The target is a STAS domain-containing protein from Chloroflexota.

Target sequence: MEITISQDDGRVPVTVFHLQGDLADEEPLWSQAQQAYVDGTRYLLLDMRKVPSITSAGLRAIHEVYQLLRSDAPEESDEVVRKGIASGSYTSGHLKLLKPSKTAMKSLSVAGYDMFLDIYKKYAEAIASF

Starting binder: DEVAEFTLEIIRRIARFLRFLAIEADYAADRIENRGASEEEIRYYARLLLEYIEDFVEHMPERIREFRRRRRRQ

A model of the two together, with the target as the first chain:
């Protein structure tokens, strides 16, 4: 897994992780996300266009990054998320996914990740959604 | 059949919630087993998971009442 990082200053400053290769381990995604968070990142787009597949360890890494970005997001308190999940009105404002492969999308969907994450097909739509 | 469609909506919503809850339960278990969670953190995860369940269950009666109100007006 290789990660290339870019920045896109739309409505908010968005950090973009361009992932290449299978998301089969928690690293390097988790360590790169931690470093970006320390450097001030609060809005992260995972570009998955070059990710052929995701394992359970890769899914766990995505959820850990989601929780990390929530840790400094007062509008995503436990109460807000709980009630939003119950009503179906909640997805993350801080972590979004771009165009997973058919195989990766199946893994995400079967595991329920689309319950709390927005997934986009086009880069411009993803950036505008933050 | 309107009753069948509503029942299917409820069933699918329960299934999606259970998948979400499994993600959160696995995360909490990992924090407890592998990340050195304190006794306070363990109590927090237990409470949070129960509160997710309570909020979801409390939301369902309102949806059922609303459906029944609509049927009575037909």
């Amino acid at each position: 897994m290789e990660i290339t990082i870019s920045q896109d200053d739309g409505r908010v400053p968005v950090t973009v992780f361009h992932l290449q290769g299978d998301l089969a381990d928690e690293e390097p995604l988790w360590s790169q996300a931690q470093q970006a968070y320390v450097d001030g990142t609060r809005y992260l787009l995972l570009d998955m266009r070059k990710v052929p597949s995701i394992t359970s360890a890769g899914l766990r890494a995505i959820h850990e990054v989601y929780q990390l970005l929530r840790s400094d997001a007062p509008e995503e308190s436990d109460e807000v998320v709980r009630k939003g999940i119950a009503s179906g009105s909640y997805t993350s404002g801080h972590l979004k996914l771009l165009k997973p492969s058919k195989t990766a999308m199946k893994s995400l969907s079967v595991a329920g990740y689309d319950m709390f994450l927005d997934i986009y097909k086009k880069y411009a739509e993803a950036i505008a959604s933050f | 059949d309107e009753v069948a469609e509503f029942t299917l909506e409820i069933i699918r919503r329960i299934a999606r919630f259970l998948r979400f809850l499994a993600i959160e339960a696995d995360y909490a278990a990992d924090r407890i087993e592998n990340r050195g969670a304190s006794e306070e953190e363990i109590r927090y995860y237990a409470r949070l998971l129960l509160e997710y369940i309570e909020d979801f269950v409390e939301h369902m009666p309102e949806r059922i009442r609303e459906f029944r109100r609509r049927r009575r007006r037909q």

All structures and binding effects here were computed rather than measured, and could be mistaken.

## Design 1

R13N/A22K/Q74R replaced a first-helix arginine that hydrogen-bonded to the backbone of target A86 and S87, plus two residues without steady target contacts. According to the model, this likely diminished binding, and the starting binder remained the working design. None of the new residues held a contact, so asparagine was probably too short to reach that backbone.

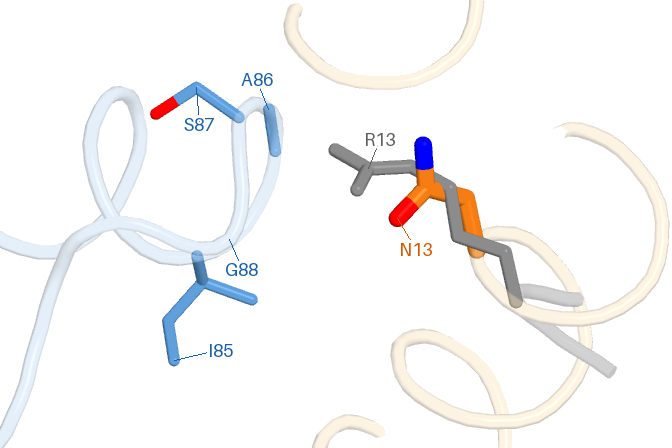
R13N near target A86 and S87, with the old side chain gray, the new one orange and target residues blue. Throughout, dashed lines are the polar contacts of just the one model drawn; only those that persist from model to model count as bonds in the text.

## Design 2

In R16N/F20Y/R35P/D55N, binder R16 had touched target M115, F20 had packed against I85, M115 and F116, and R35 and D55 had formed salt bridges with E64 and R82, respectively. The substitutions sharply reduced predicted binding. N16 kept its contact, but Y20 lost target M115 and both bridges disappeared. Lost charge pairing and a hydroxyl in a nonpolar patch may each have contributed.

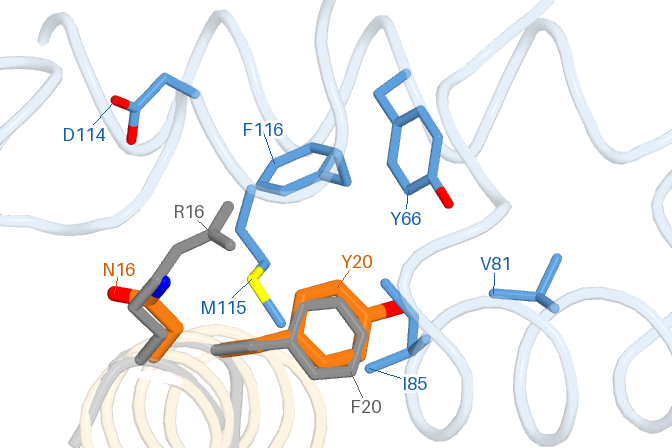
F20Y and R16N near target I85, M115 and F116.

## Design 3

Y44R/L48I/E51D altered the second helix, where Y44 hydrogen-bonded to target D78, L48 packed against it, and E51 paired with target R82. The modelled complex was much looser than with the working design. R44 gained a salt bridge to target D78 and I48 kept its packing, while D51 touched R82 without bridging. The new ion pair perhaps could not replace the tyrosine's packing.

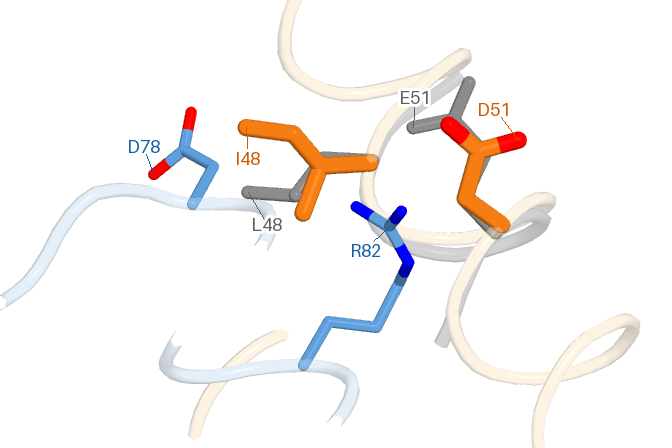
E51D and L48I near target D78 and R82.

## Design 4

L48F/E51R/D55E/F56M replaced the leucine against target D78, both acids paired with target R82, and a phenylalanine grazing A86. The set appeared strongly detrimental to predicted binding. F48 retained its contact and M56 had none, while E55 touched target R82 and K83 without bridging. R51 put positive charge beside target R82, plausibly turning attraction into repulsion.

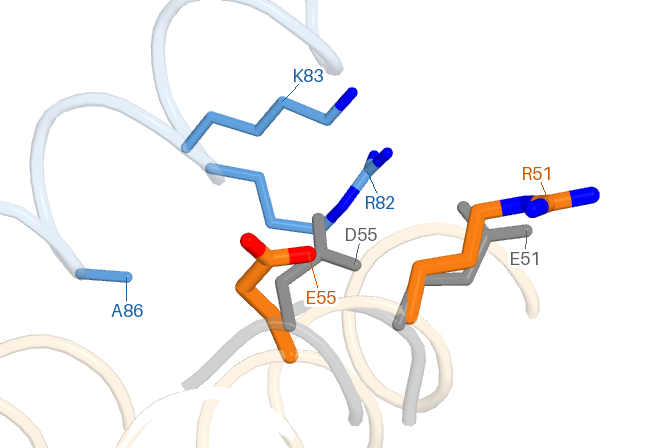
D55E and E51R near target R82, K83 and A86.

## Design 5

R13Y/Y27K/R35F/E51Q removed the binder's hydrogen bonding to target A86 and S87, its ring against H63, E64 and Q67, and its bridges to E64 and R82. From the model, binding was likely greatly diminished. No reliable pose emerged, leaving the new contacts unknown. Disturbing so many separate sites may have left too little to orient the binder.

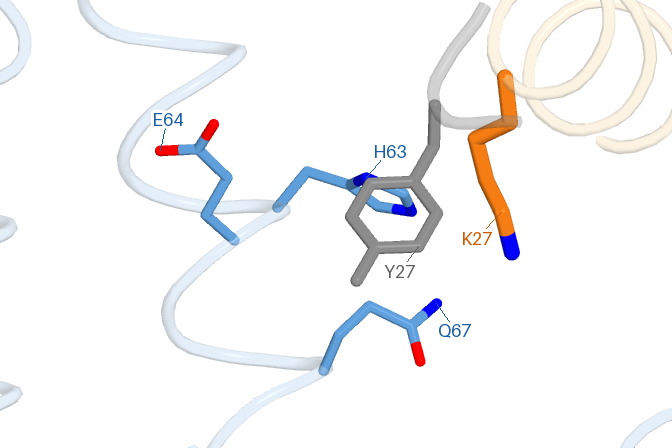
Y27K near target H63, E64 and Q67.

## Design 6

In F20E/D30V/L48N, binder F20 had rested on target I85, M115 and F116, D30 near the like-charged E64, and L48 on D78. The effect was a steep fall in predicted binding. The model could not place this binder with confidence. Burying glutamate in a hydrophobic patch would be costly, and probably outweighed any relief from removing D30's charge.

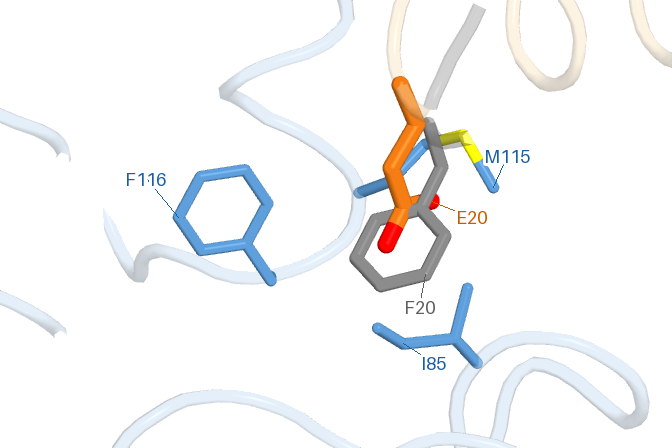
F20E near target I85, M115 and F116.

## Design 7

F20H/I23L/E24V changed the central phenylalanine, an isoleucine against target H63, G112 and Y113, and a glutamate hydrogen-bonded to target H63 and Q67. The resulting complex was predicted to be far looser. H20 kept the same partners, L23 traded target G112 for F116, and V24 had no steady contact. Valine's side chain cannot hydrogen-bond, and histidine probably suited the nonpolar patch poorly.

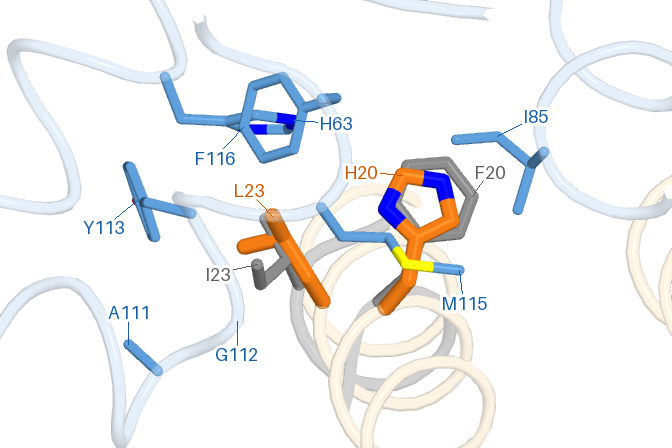
I23L and F20H near target H63, I85, Y113, M115 and F116.

## Design 8

In E51L/Y52F/H59Y/M60Q, binder E51 had paired with target R82, Y52 had packed on R82 and I85, H59 had touched A86 and S87, and M60 had no steady partner. The combination appeared beneficial to predicted binding and became the working design.

L51 packed on target R82, F52 added V81, Y59 kept the histidine's partners, and Q60 brushed A86. Binder L48 also reached target R82, while binder R63 took over from R13 in bonding to the backbone of A86 and S87. Arginine has a long nonpolar stem, so better hydrophobic packing may have repaid the lost salt bridge, although no substitution was isolated.

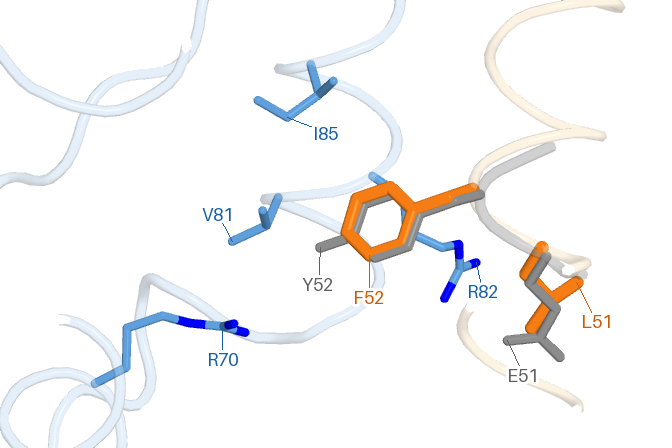
Y52F and E51L near target V81, R82 and I85.

## Design 9

F17W/L51V/D55K changed the ring on target I85, the leucine on R82, and an aspartate now bridging both R82 and K83. The model suggested greatly diminished binding relative to design 8. It found no dependable pose. Lysine facing two positive target residues was a likely liability, though the larger ring and shorter valine could also have fitted badly.

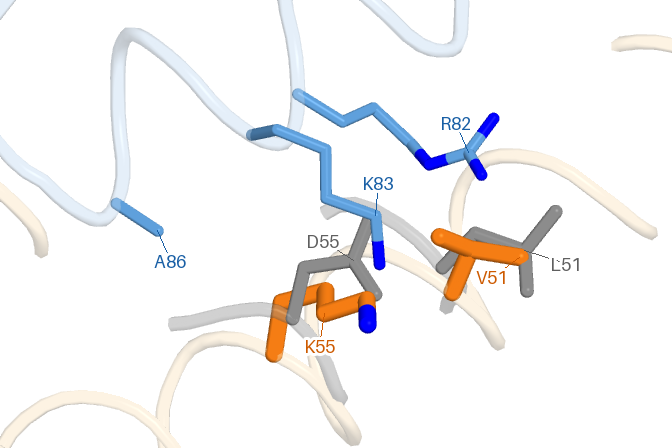
D55K and L51V, laid onto the earlier design's pose, near target R82 and K83.

## Design 10

In F20Y/I23L/Y27V/D55E, F20 had covered target I85, M115 and F116, I23 had touched H63, G112 and Y113, Y27 had lain against H63 and Q67, and D55 had bridged R82 and K83. These changes cut predicted binding heavily. Y20 lost target F116, L23 exchanged H63 for F116, V27 lost Q67, and E55 bridged only R82. Binder E24 also lost its bond to target Q67, suggesting that several modest shape changes together unsettled the fit.

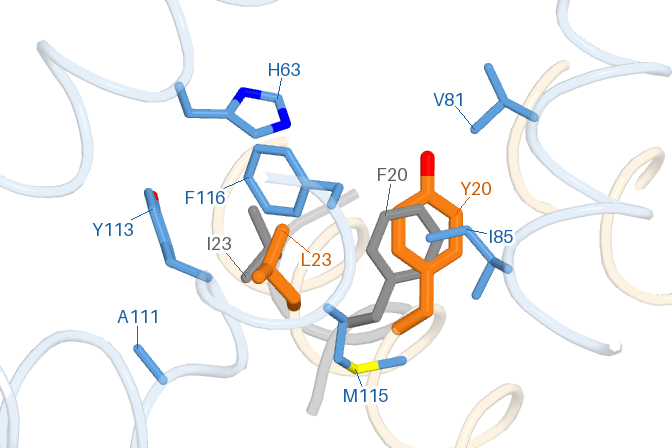
I23L and F20Y near target H63, I85, Y113, M115 and F116.

## Design 11

E24K/Y27N/R63V replaced the glutamate and tyrosine engaging target H63 and Q67, and the arginine bonded to the backbone of A86 and S87. The complex was likely much looser than with the working design, by the model's estimate. Its pose was uncertain. Lysine cannot accept hydrogen bonds as glutamate does, nor can valine's side chain donate them, so both regions may have lost their hold.

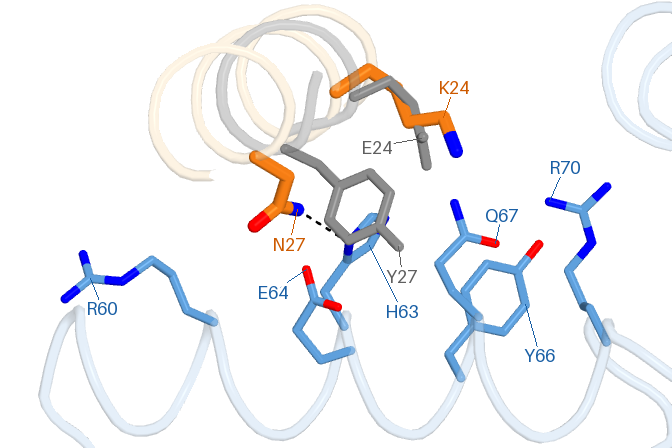
E24K and Y27N near target H63, E64 and Q67.

## Design 12

In R19I/F52H/F56W/R63Y, binder R19 had bonded to target V110's backbone and packed on A111 and G112. F52 had covered target V81, R82 and I85, F56 had grazed A86, and R63 had bonded to A86 and S87. The set appeared very harmful to predicted binding. I19 only skimmed target A111 and G112, H52 retained just R82, W56 packed on A86, and Y63 had no steady partner. Lost hydrophobic coverage at binder position 52 plausibly contributed.

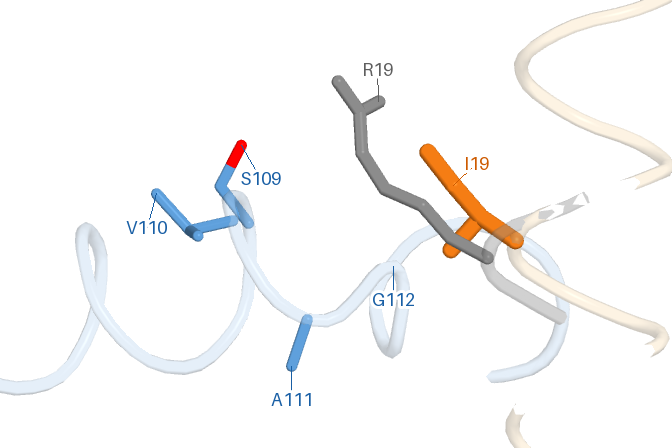
R19I near target V110, A111 and G112.

## Design 13

D55Y/Y59W/R63L replaced the acid paired with target R82 and K83, the ring packed on A86 and S87, and the arginine bonded to their backbone. Going by the model, binding likely dropped substantially. Y55 kept its neighbours without salt bridges, W59 touched only target A86, and L63 made no lasting contact. Binder R16 gained a backbone bond to target A86, but F17 left I85, suggesting that the binder shifted without its polar anchors.

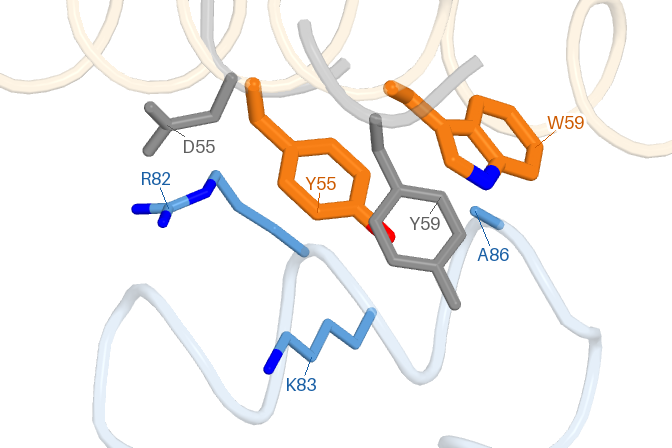
D55Y and Y59W near target R82, K83 and A86, with the old binder laid onto the new pose.

## Design 14

In F17E/E24P/Y59N, F17 had packed on target I85, E24 had hydrogen-bonded to H63 and Q67, and Y59 had covered A86 and S87. The substitutions markedly reduced predicted binding. No trustworthy pose was obtained. Proline could have distorted the first helix, while exchanging both rings for polar groups probably sacrificed packing.

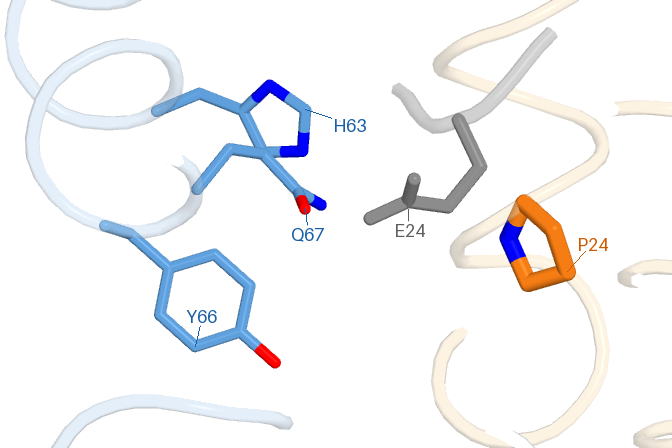
E24P, laid onto the earlier design's pose, near target H63, Y66 and Q67.

## Design 15

R16H/R35N/F52E/F56W altered the binder's contact with target M115, its loop salt bridge to E64, its ring over V81, R82 and I85, and its light touch on A86. A far looser complex was predicted. The binder's placement was unresolved. Although E52 might have attracted target R82, its charge would have been poorly suited to V81 and I85.

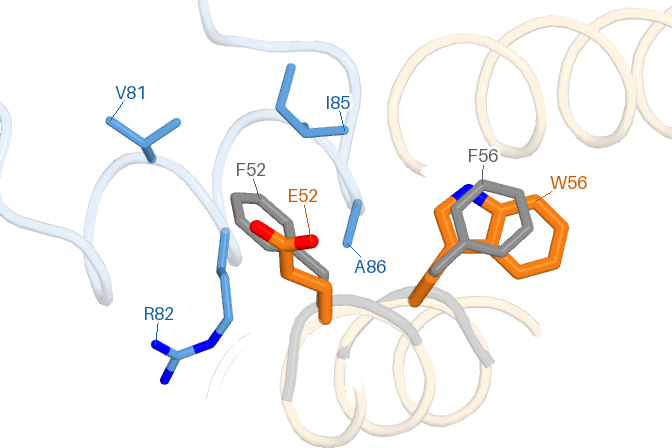
F52E and F56W near target V81, R82, I85 and A86.

## Design 16

R19K/R43L/Y45D replaced the arginine engaging target V110, A111 and G112, and two second-helix residues with no steady target contact. The set appeared favorable for predicted binding and was carried into the working design. K19 touched only target G112, while L43 and D45 stayed off the interface. Binder Q60 took over R63's bond to the backbone of target A86. These contacts did not explain the gain.

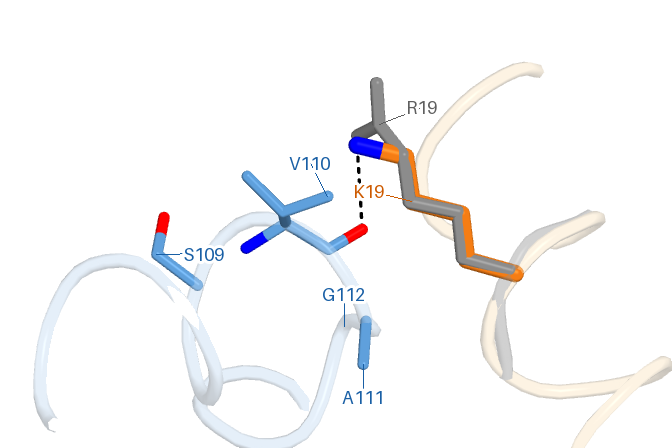
R19K near target V110, A111 and G112.

## Design 17

In K19E/F20W/F56Y, K19 had touched target G112, F20 had packed on I85, M115 and F116, and F56 had rested on A86. The model indicated much weaker binding than for design 16. E19 moved to target A111, Y56 kept A86, and W20 lost M115. Binder R16 gained a bridge to target D114, but F52 lost I85, so tryptophan's bulk may have disturbed the shared hydrophobic patch.

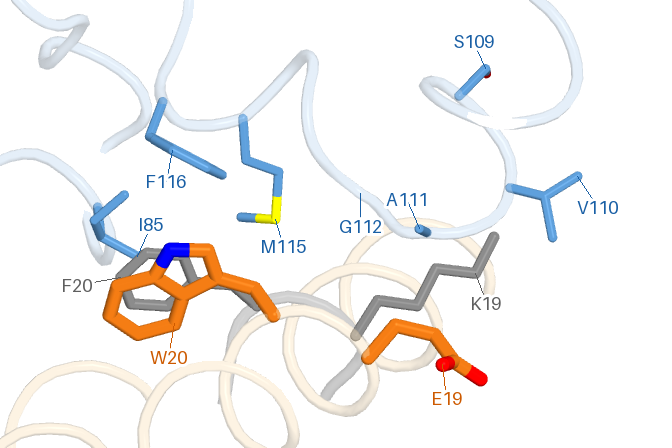
F20W and K19E near target I85, A111, G112, M115 and F116.

## Design 18

In F17I/I23M/Y27K/D30H, F17 had touched target I85, I23 had packed on H63 and Y113, Y27 had covered H63 and Q67, and D30 had sat near E64. Together the substitutions lowered expected binding severely. The model settled on no convincing pose. Losing two rings and a branched side chain probably eroded first-helix packing, whatever removing the acid achieved.

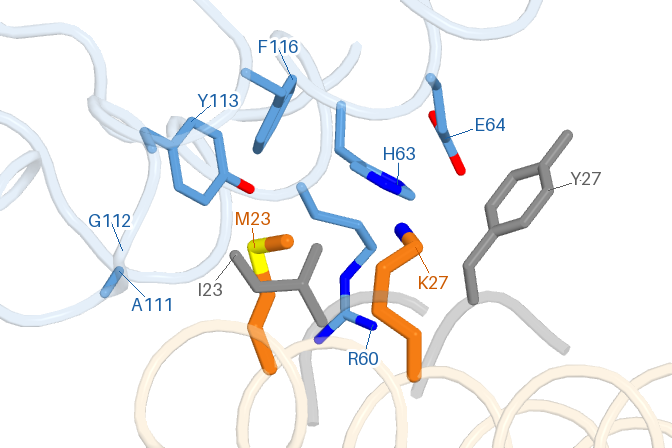
I23M and Y27K near target H63, E64 and Y113.

## Design 19

E24V/L51M/F52I changed the glutamate bonded to target H63 and Q67, the leucine on R82, and the ring spanning V81, R82 and I85. The modelled complex was considerably looser than with the working design. V24 again lacked a steady contact, and M51 and I52 touched only target R82. Hydrophobicity alone seemed insufficient at binder position 52, where isoleucine lacked the ring's reach.

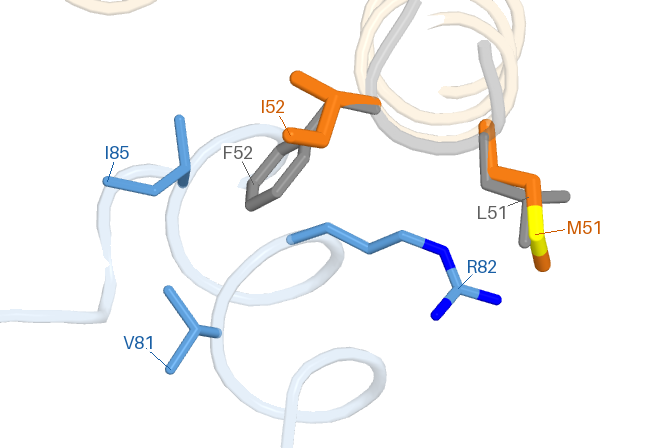
F52I and L51M near target V81, R82 and I85.

## What the predictions favor

Design 16 was the best overall, combining E51L/Y52F/H59Y/M60Q with R19K/R43L/Y45D. It had a confidently modelled interface and better predicted binding than the starting binder.

Final binder: DEVAEFTLEIIRRIARFLKFLAIEADYAADRIENRGASEEEILYDARLLLLFIEDFVEYQPERIREFRRRRRRQ

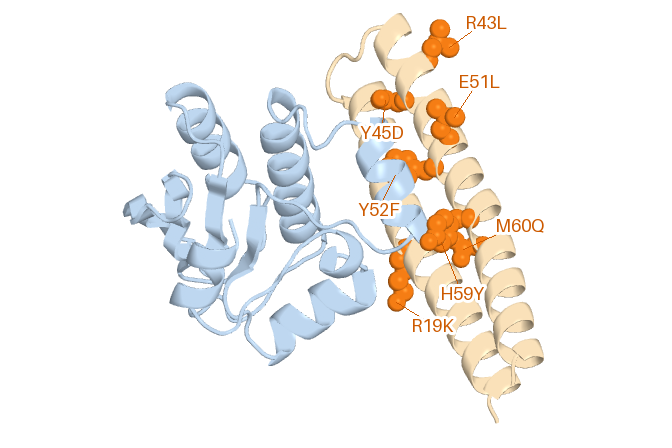
The final complex, with the target pale blue, the binder pale orange and side chains that differ from the start as orange spheres.

Every design changed several positions, so individual preferences are inferences. The predictions favored hydrophobic rings around target I85: binder F17, F20 reaching M115 and F116, and F52 reaching V81 and R82. Designs with tyrosine, histidine, tryptophan or glutamate at binder position 20 all fared much worse.

Around target H63, the favored arrangement was binder I23 for packing, E24 for hydrogen bonding, and Y27 for a broad aromatic surface, with R35 pairing with target E26 and E64. Target R82 was best served by binder L48 and L51 alongside the short acid D55, with Y44 bonding to target D78. At target A86 and S87, the best design supplied packing from F56 and Y59 and backbone hydrogen bonds from Q60 and R63.

The predictions argued against positive charge facing target R82 and K83, polar groups on the I85 patch, smaller replacements for the interface rings, and removal of the hydrogen-bonding side chains at binder positions 24 and 63.